The target was a bacterial protein annotated as a hypervirulence associated protein TUDOR domain-containing protein, possibly represented here by a single domain.

Target sequence: MVKGESVESVDMSERFSIGDHVAWNSEAGRVSGAIIRVHTRDFEYKGHTHRASPDDPQYEIQSDRTDHIAAHKGAALTLLDD

Starting 83-residue minibinder: DIDEEERIAEQLEDSLYLLIDEARQNPRGRREMKRKFRRLKRRIERRARELERRRRSRRDRELIRRYRELLREVREFLRKMDQ

The predicted pose of the binder on its target:
């Protein structure tokens, strides 16, 4: 057992990969899109700082229906098997 | 919890852009679109008021500013649809 290096320290928890088709809920209904970028550090998105870390990354998602690119943490997303 | 509030703000912003797209594709559904934008407006107003009541940090103030920007956009679309 490796006590000085937890499994979590080497497990960059990217729940999703670029190209994954995902869904999330919005006030306009259920929406879907493809992941185009993964952030593991804080980043600027549409003029605001979005928080991200290796343990809790954010994903940029290209909407299937519009030009909108959303930014969400993995907990908001569901993988779609098309 | 500011992390959860940021997540909610992301969903509300996302909803705004999706509603704008729906309005472009359904110019004859003005009454329904107005109802949807008003609902979004009320939701954002509630979040902003709750956050202002609890604000303690720079993150809170930044998020309140973000909500105010979203409200400005929603109000502008509602104003145009009332014309």
């Amino acid at each position: 057992m490796v006590k000085g290096e937890s499994v979590e320290s080497v497990d960059m928890s990217e729940r999703f990969s670029i190209g994954d088709h995902v869904a999330w809920n919005s006030e306009a209904g259920r929406v879907s899109g493809a992941i185009i970028r993964v952030h593991t550090r804080d980043f600027e998105y549409k003029g605001h700082t979005h928080r991200a870390s290796p343990d809790d990354p954010q994903y940029e998602i290209q909407s299937d229906r519009t030009d909108h690119i959303a930014a969400h943490k993995g907990a908001a997303l569901t993988l779609l098997d098309d | 919890d500011i992390d959860e509030e940021e997540r909610i703000a992301e969903q509300l912003e996302d909803s705004l852009y999706l509603l704008i797209d729906e309005a472009r594709q359904n110019p004859r559904g003005r009454r329904e679109m107005k109802r949807k934008f008003r609902r979004l407006k009320r939701r954002i107003e509630r979040r902003a008021r709750e956050l202002e009541r609890r604000r303690r940090s720079r993150r809170d103030r930044e998020l309140i500013r973000r909500y105010r920007e979203l409200l400005r956009e929603v109000r502008e679309f509602l104003r145009k649809m009332d014309q």

The site spanned strands bearing target W24, H48, H50 and H72 and loops bearing target E27, K46, R51 and H68. The starting binder faced it mainly with helix 1, supported by helices 2 and 3. All structures and binding effects described here were computed, not measured.

## Candidate 1: Q11K and Y17D

With Q11K and Y17D, predicted binding was stronger, and this became the running best. In helix 1, binder Y17 had rested against target K46 and H68. Aspartate kept the H68 contact and formed a salt bridge with K46, a plausible source of the gain. Position 11 only grazed the target before and after, though neither change was tested alone.

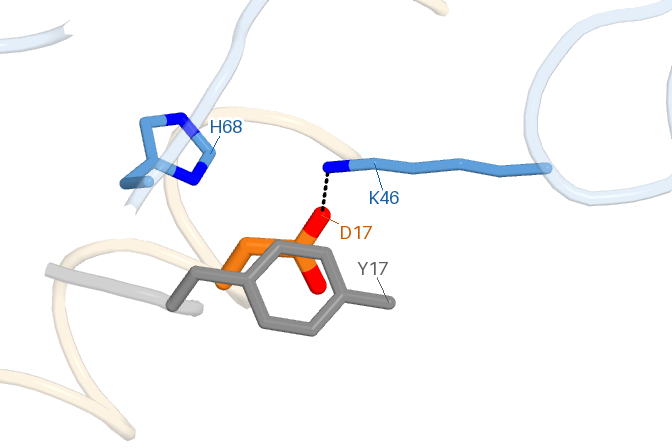
Y17D beside target K46 and H68, with the old side chain gray, the new one orange and target residues blue. The close-ups each come from a single predicted structure, whose polar contacts are dashed; only those that persist from model to model count as bonds in the text.

## Candidate 2: R66W

R66W left computed binding about the same and was not kept. In helix 3, arginine had packed against target H48 and hydrogen-bonded to H50. Tryptophan lay against both histidines, perhaps replacing the bond with comparable ring contact.

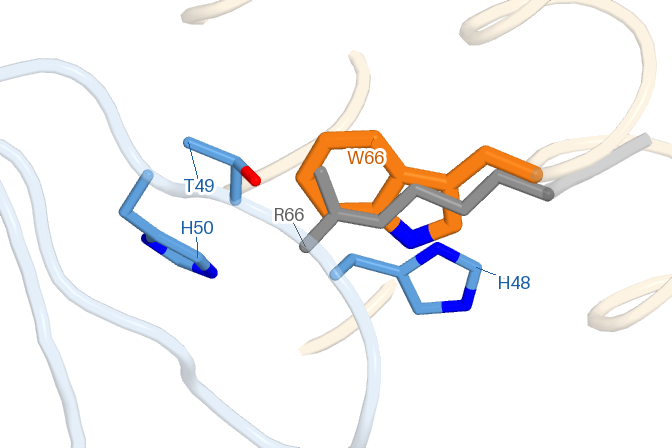
R66W near target H48, T49 and H50.

## Candidate 3: E10N and S15Y

E10N with S15Y was predicted to diminish binding sharply and was discarded. Binder E10 had contacted target H50 and Q58, while S15 hydrogen-bonded to the backbone of target E27. The variant could not be placed reliably. Tyrosine may have been too bulky beside that loop, but either helix 1 change could have been responsible.

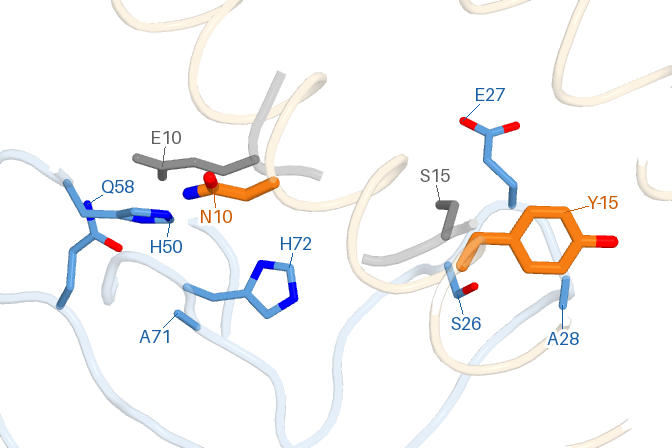
E10N and S15Y with target E27, H50, Q58 and neighbouring residues.

## Candidate 4: E10D and Q25E

E10D and Q25E gave what was expected to be a stronger binder, the new running best. Aspartate preserved binder E10's packing against target H50 and hydrogen bond to Q58. Farther along helix 1, position 25 remained only loosely near target T66. These contacts did not explain the gain.

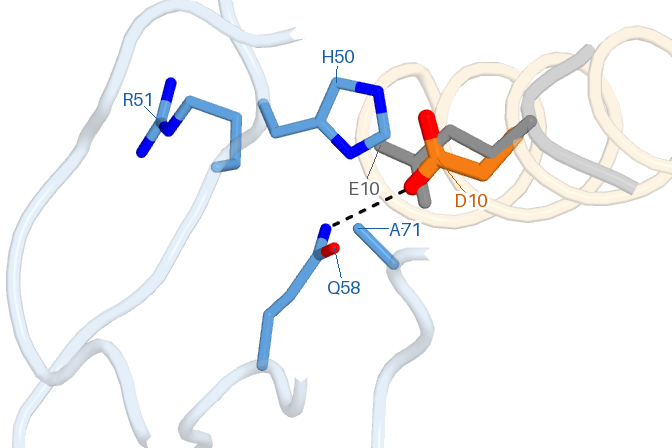
E10D near target H50, R51, Q58 and A71.

## Candidate 5: E6K and E13L

After E6K and E13L, the modelled interaction got much weaker, and both were dropped. In helix 1, binder E6 had lain against target R51 and binder E13 against target H48. No dependable pose emerged. Lysine facing arginine could have caused repulsion, although the leucine's effect was not separated.

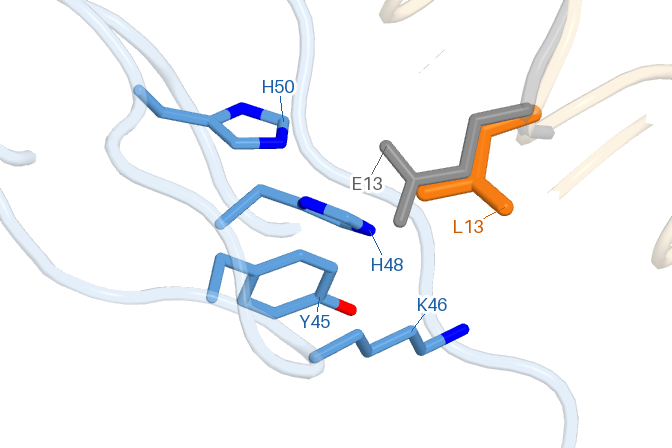
E13L laid onto the earlier design's pose, near target Y45, K46, H48 and H50.

## Candidate 6: E22R and K36M

Computed binding went down with E22R and K36M, so the running best stood. Both positions had been marginal to the interface. Binder R22 in helix 1 now hydrogen-bonded to the backbone of target A28, and both it and M36 in helix 2 packed against that alanine. The added contacts left the decline unexplained.

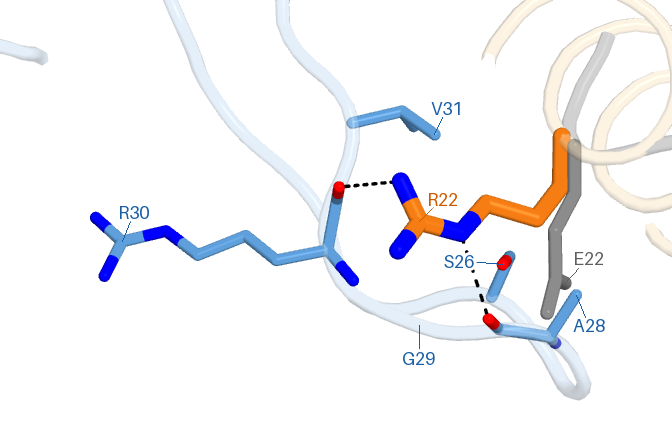
E22R near target A28, G29 and V31, with the old binder laid onto the new pose.

## Candidate 7: R43K

R43K was predicted to boost binding and was carried forward. In helix 2, arginine had formed a salt bridge with target E27. Lysine retained the bridge and also packed against the glutamate, suggesting that its slimmer positive side chain fitted this loop better.

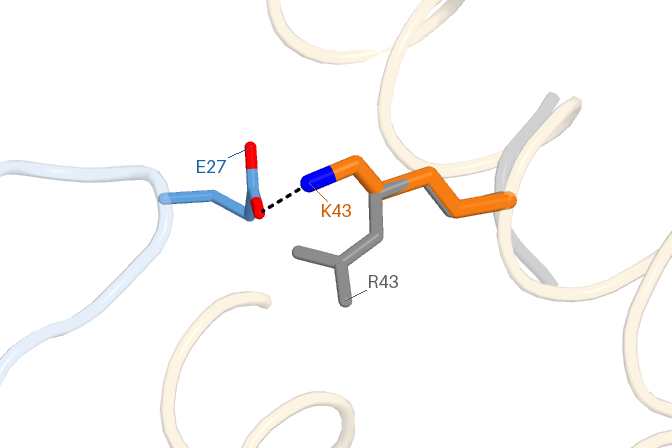
R43K beside target E27.

## Candidate 8: R46A

Predicted binding was essentially unchanged by R46A, which was not adopted. Neither side chain at this helix 2 position made lasting contact with the target, consistent with a place outside the interface.

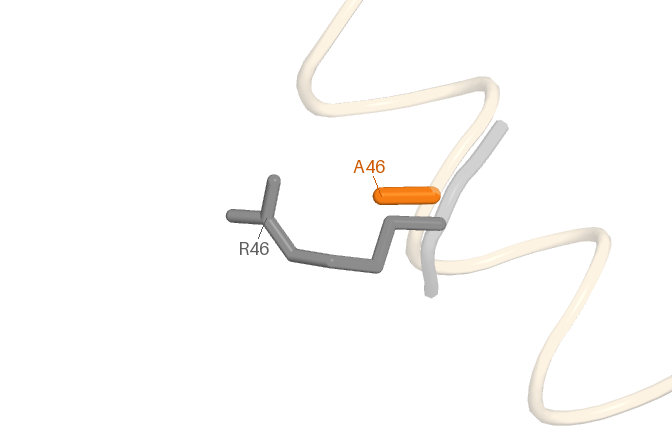
R46A, with no target residue close enough to be drawn.

## Candidate 9: R7E

R7E made predicted binding weaker and was set aside. In helix 1, binder R7 had only brushed target K73 and A75. Glutamate formed a salt bridge with K73 but also approached the negative target D56, which may have offset the attraction.

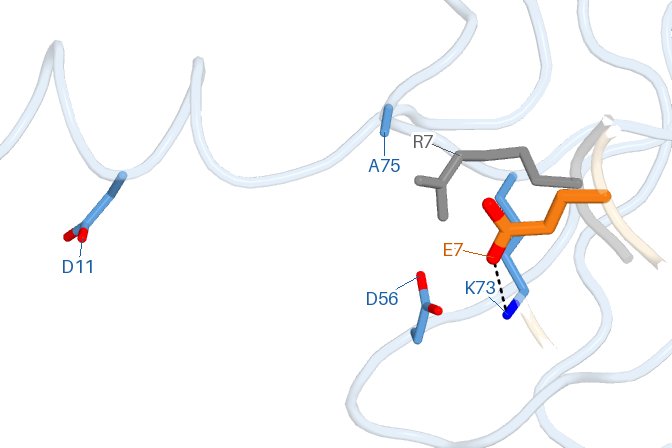
R7E among target D11, D56, K73 and A75.

## Candidate 10: E6T

With E6T, computed binding went down steeply, and the running best was retained. Binder E6 had packed against target R51 and formed a salt bridge with it, whereas the threonine variant had no reliable pose. Losing the charge may have mattered, as may threonine's poorer suitability for a helix.

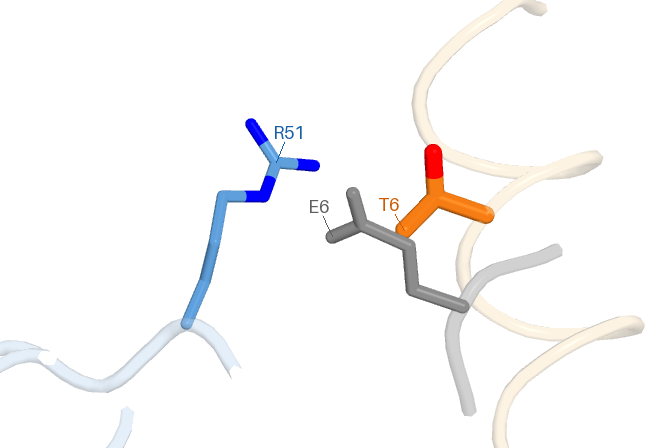
E6T beside target R51.

## Candidate 11: K11Y and D17E

K11Y and D17E made the modelled interaction much stronger, giving a new running best. Binder K11 had rested on target A76; tyrosine instead lay along target N25, S26 and E27 and hydrogen-bonded to E27. The longer binder E17 kept the salt bridge to target K46 and added a hydrogen bond to H68. Either change could have contributed. The gain came despite binder E6 losing its bridge to target R51 and binder D10 its hold on target H50 and Q58.

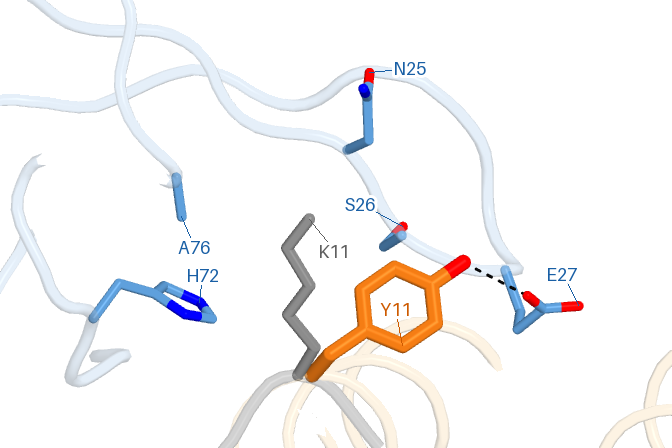
K11Y near target N25, S26, E27, H72 and A76.

## Candidate 12: Y11K and R66W

Y11K with R66W was expected to be a far weaker binder and was rejected. Lysine gave up the tyrosine's contacts with target N25 through E27 and merely skimmed target H72 and A76. Binder W66 packed against target H48, as arginine had. Since R66W alone had been neutral earlier, losing the tyrosine was the likelier cause.

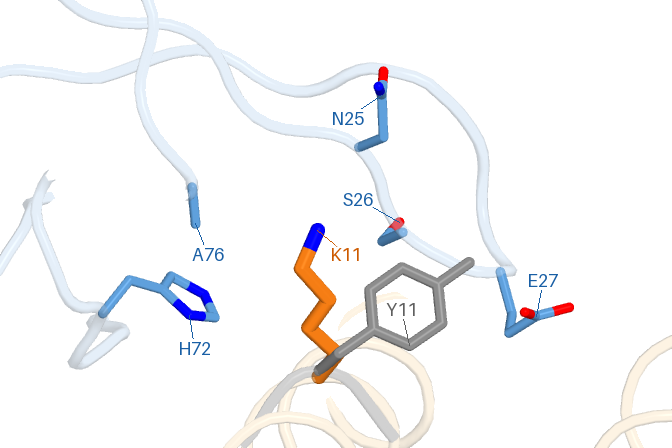
Y11K near target N25, S26, E27, H72 and A76.

## Candidate 13: D14T and K43H

Predicted binding was much weaker with D14T and K43H, and neither was kept. In helix 1, binder D14 had hydrogen-bonded to target W24, H68 and H72; threonine retained only the bond to H72. Binder H43 replaced the salt bridge to target E27 with a hydrogen bond. Both changes removed a charge from a polar contact, and their effects could not be separated.

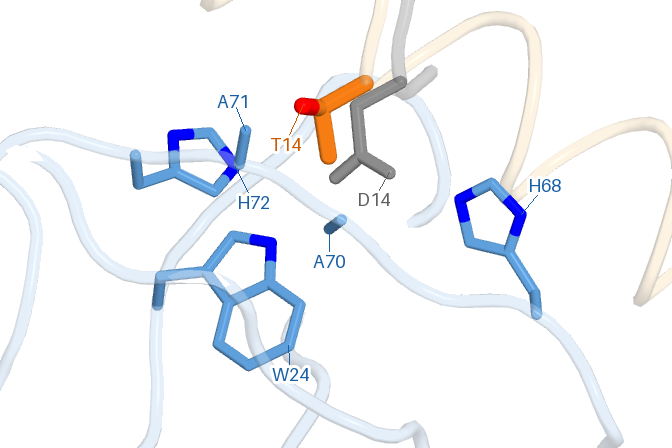
D14T near target W24, H68 and H72.

## Candidate 14: I2E and R66W

I2E and R66W barely moved computed binding, leaving the running best in place. Binder position 2, previously free of the target at the start of helix 1, gained a salt bridge to target R51. Binder W66 added packing against target H50 to the existing H48 contact. The extra contacts brought no evident net benefit.

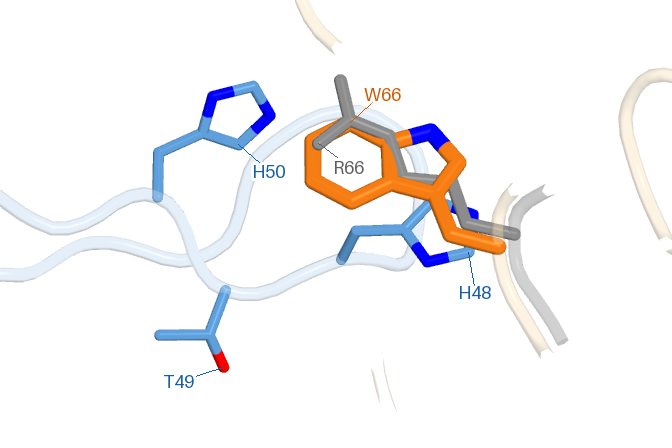
R66W near target H48, T49 and H50.

## Candidate 15: R7E and I20M

The modelled interaction held steady with R7E and I20M, which were not retained. Binder R7 had packed against the like-charged target K73. Glutamate kept that packing but sat near target D56, apparently exchanging one repulsion for another. Binder position 20 in helix 1 made no persistent contact in either form.

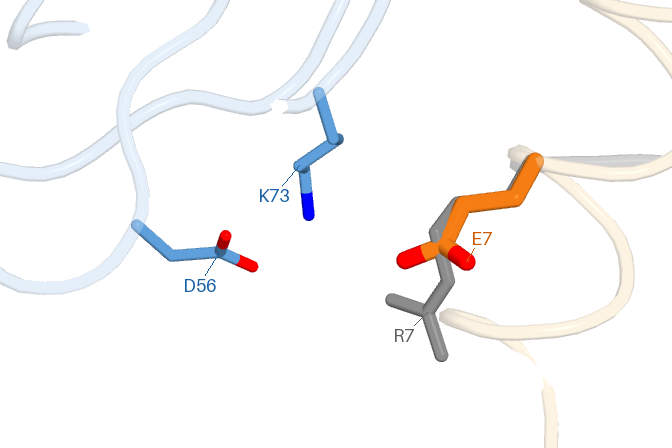
R7E near target D56 and K73.

## Candidate 16: D10Q and R66W

D10Q with R66W was expected to bind about as well as the running best and did not replace it. Binder D10 had only skirted the target, whereas the longer glutamine hydrogen-bonded to target H50, Q58 and the A71 backbone. Binder W66 again covered target H48 and H50. Burying polar groups costs bonds to water, which might explain the lack of gain.

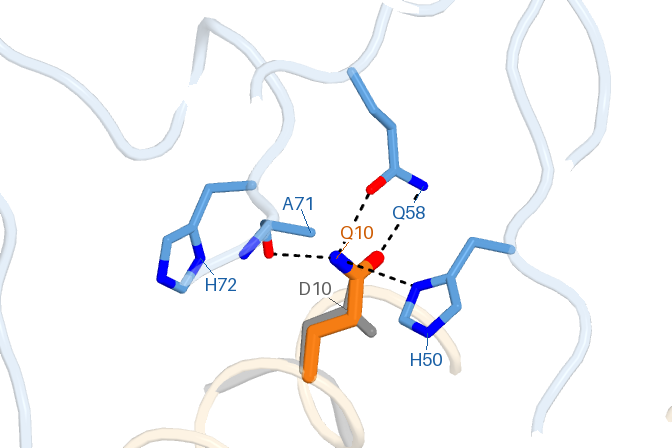
D10Q near target H50, Q58, A71 and H72.

## Candidate 17: I2E and S15G

I2E and S15G were predicted to diminish binding greatly and were discarded. Binder position 2 stayed clear of the target. Glycine lost binder S15's packing on target E27 and its hydrogen bond to that residue's backbone, and may also have loosened helix 1. I2E had been tolerated in candidate 14, pointing to S15G as the probable cause.

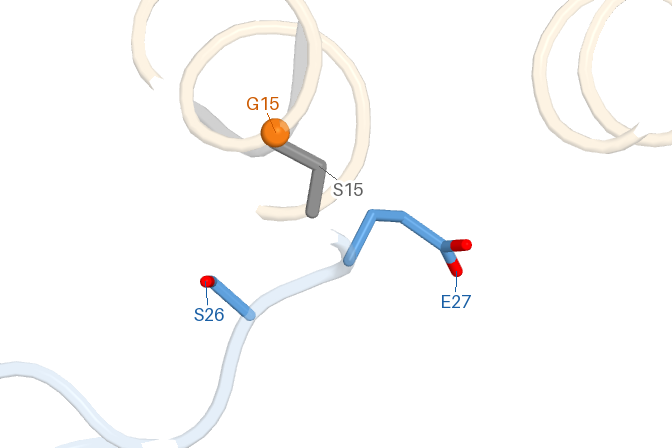
S15G beside target S26 and E27.

## Candidate 18: D10Q and E17D

With D10Q and E17D, predicted binding stayed level, and the running best remained. Binder Q10 again reached target H50, Q58 and A71. Binder D17 kept the salt bridge to target K46 but lost the hydrogen bond to H68. Unless the changes cancelled, either acid served at position 17, implying that tyrosine supplied most of candidate 11's gain.

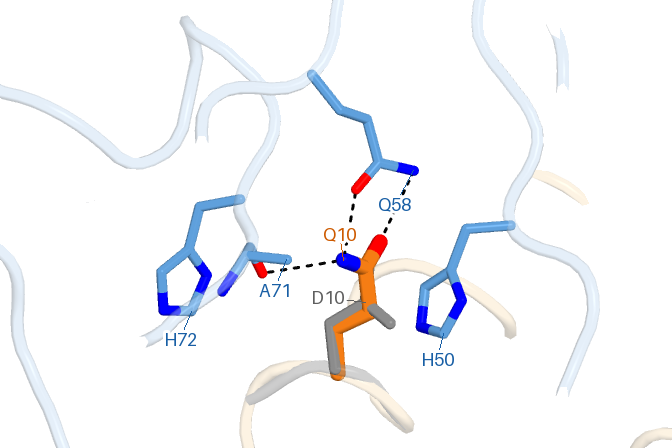
D10Q near target H50, Q58, A71 and H72.

## Overall result

Candidate 11 was the best design, differing from the start by E10D, Q11Y, Y17E, Q25E and R43K. Its interface was modelled with confidence, and its predicted binding was far stronger than the starting design's.

Final sequence: DIDEEERIADYLEDSLELLIDEARENPRGRREMKRKFRRLKRKIERRARELERRRRSRRDRELIRRYRELLREVREFLRKMDQ

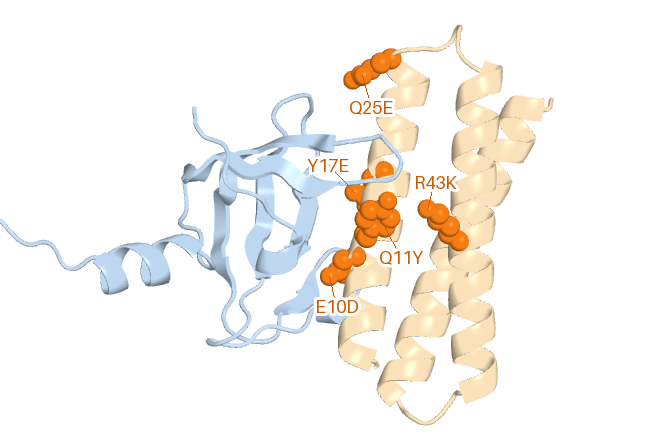
The final complex, with the target pale blue, the binder pale orange and side chains that differ from the start as orange spheres.

## What the predictions favored

The predictions favored a binder that engaged the target's E27 loop from several sides: tyrosine at binder position 11 along it, serine at 15 bonded to its backbone, and lysine at 43 paired with the glutamate. They also favored acids on helix 1, with aspartate at 14 bonding to target W24, H68 and H72, and aspartate or glutamate at 17 facing target K46. Support for positions 14, 15 and 17 came only from paired changes. In the final model, binder L18 and L19 added nonpolar packing against target V31 and A28, and binder E25 bridged to target R65.

Binder position 10 accepted aspartate, glutamate or glutamine, and position 66 arginine or tryptophan. The models argued against removing binder Y11, putting glycine or a bulky ring at 15, or neutralizing 14 and 43 together. They also favored keeping binder E6, although its bridge to target R51 was absent from the final model. Extra contacts from binder positions 2, 7, 22 and 36 brought no predicted gain.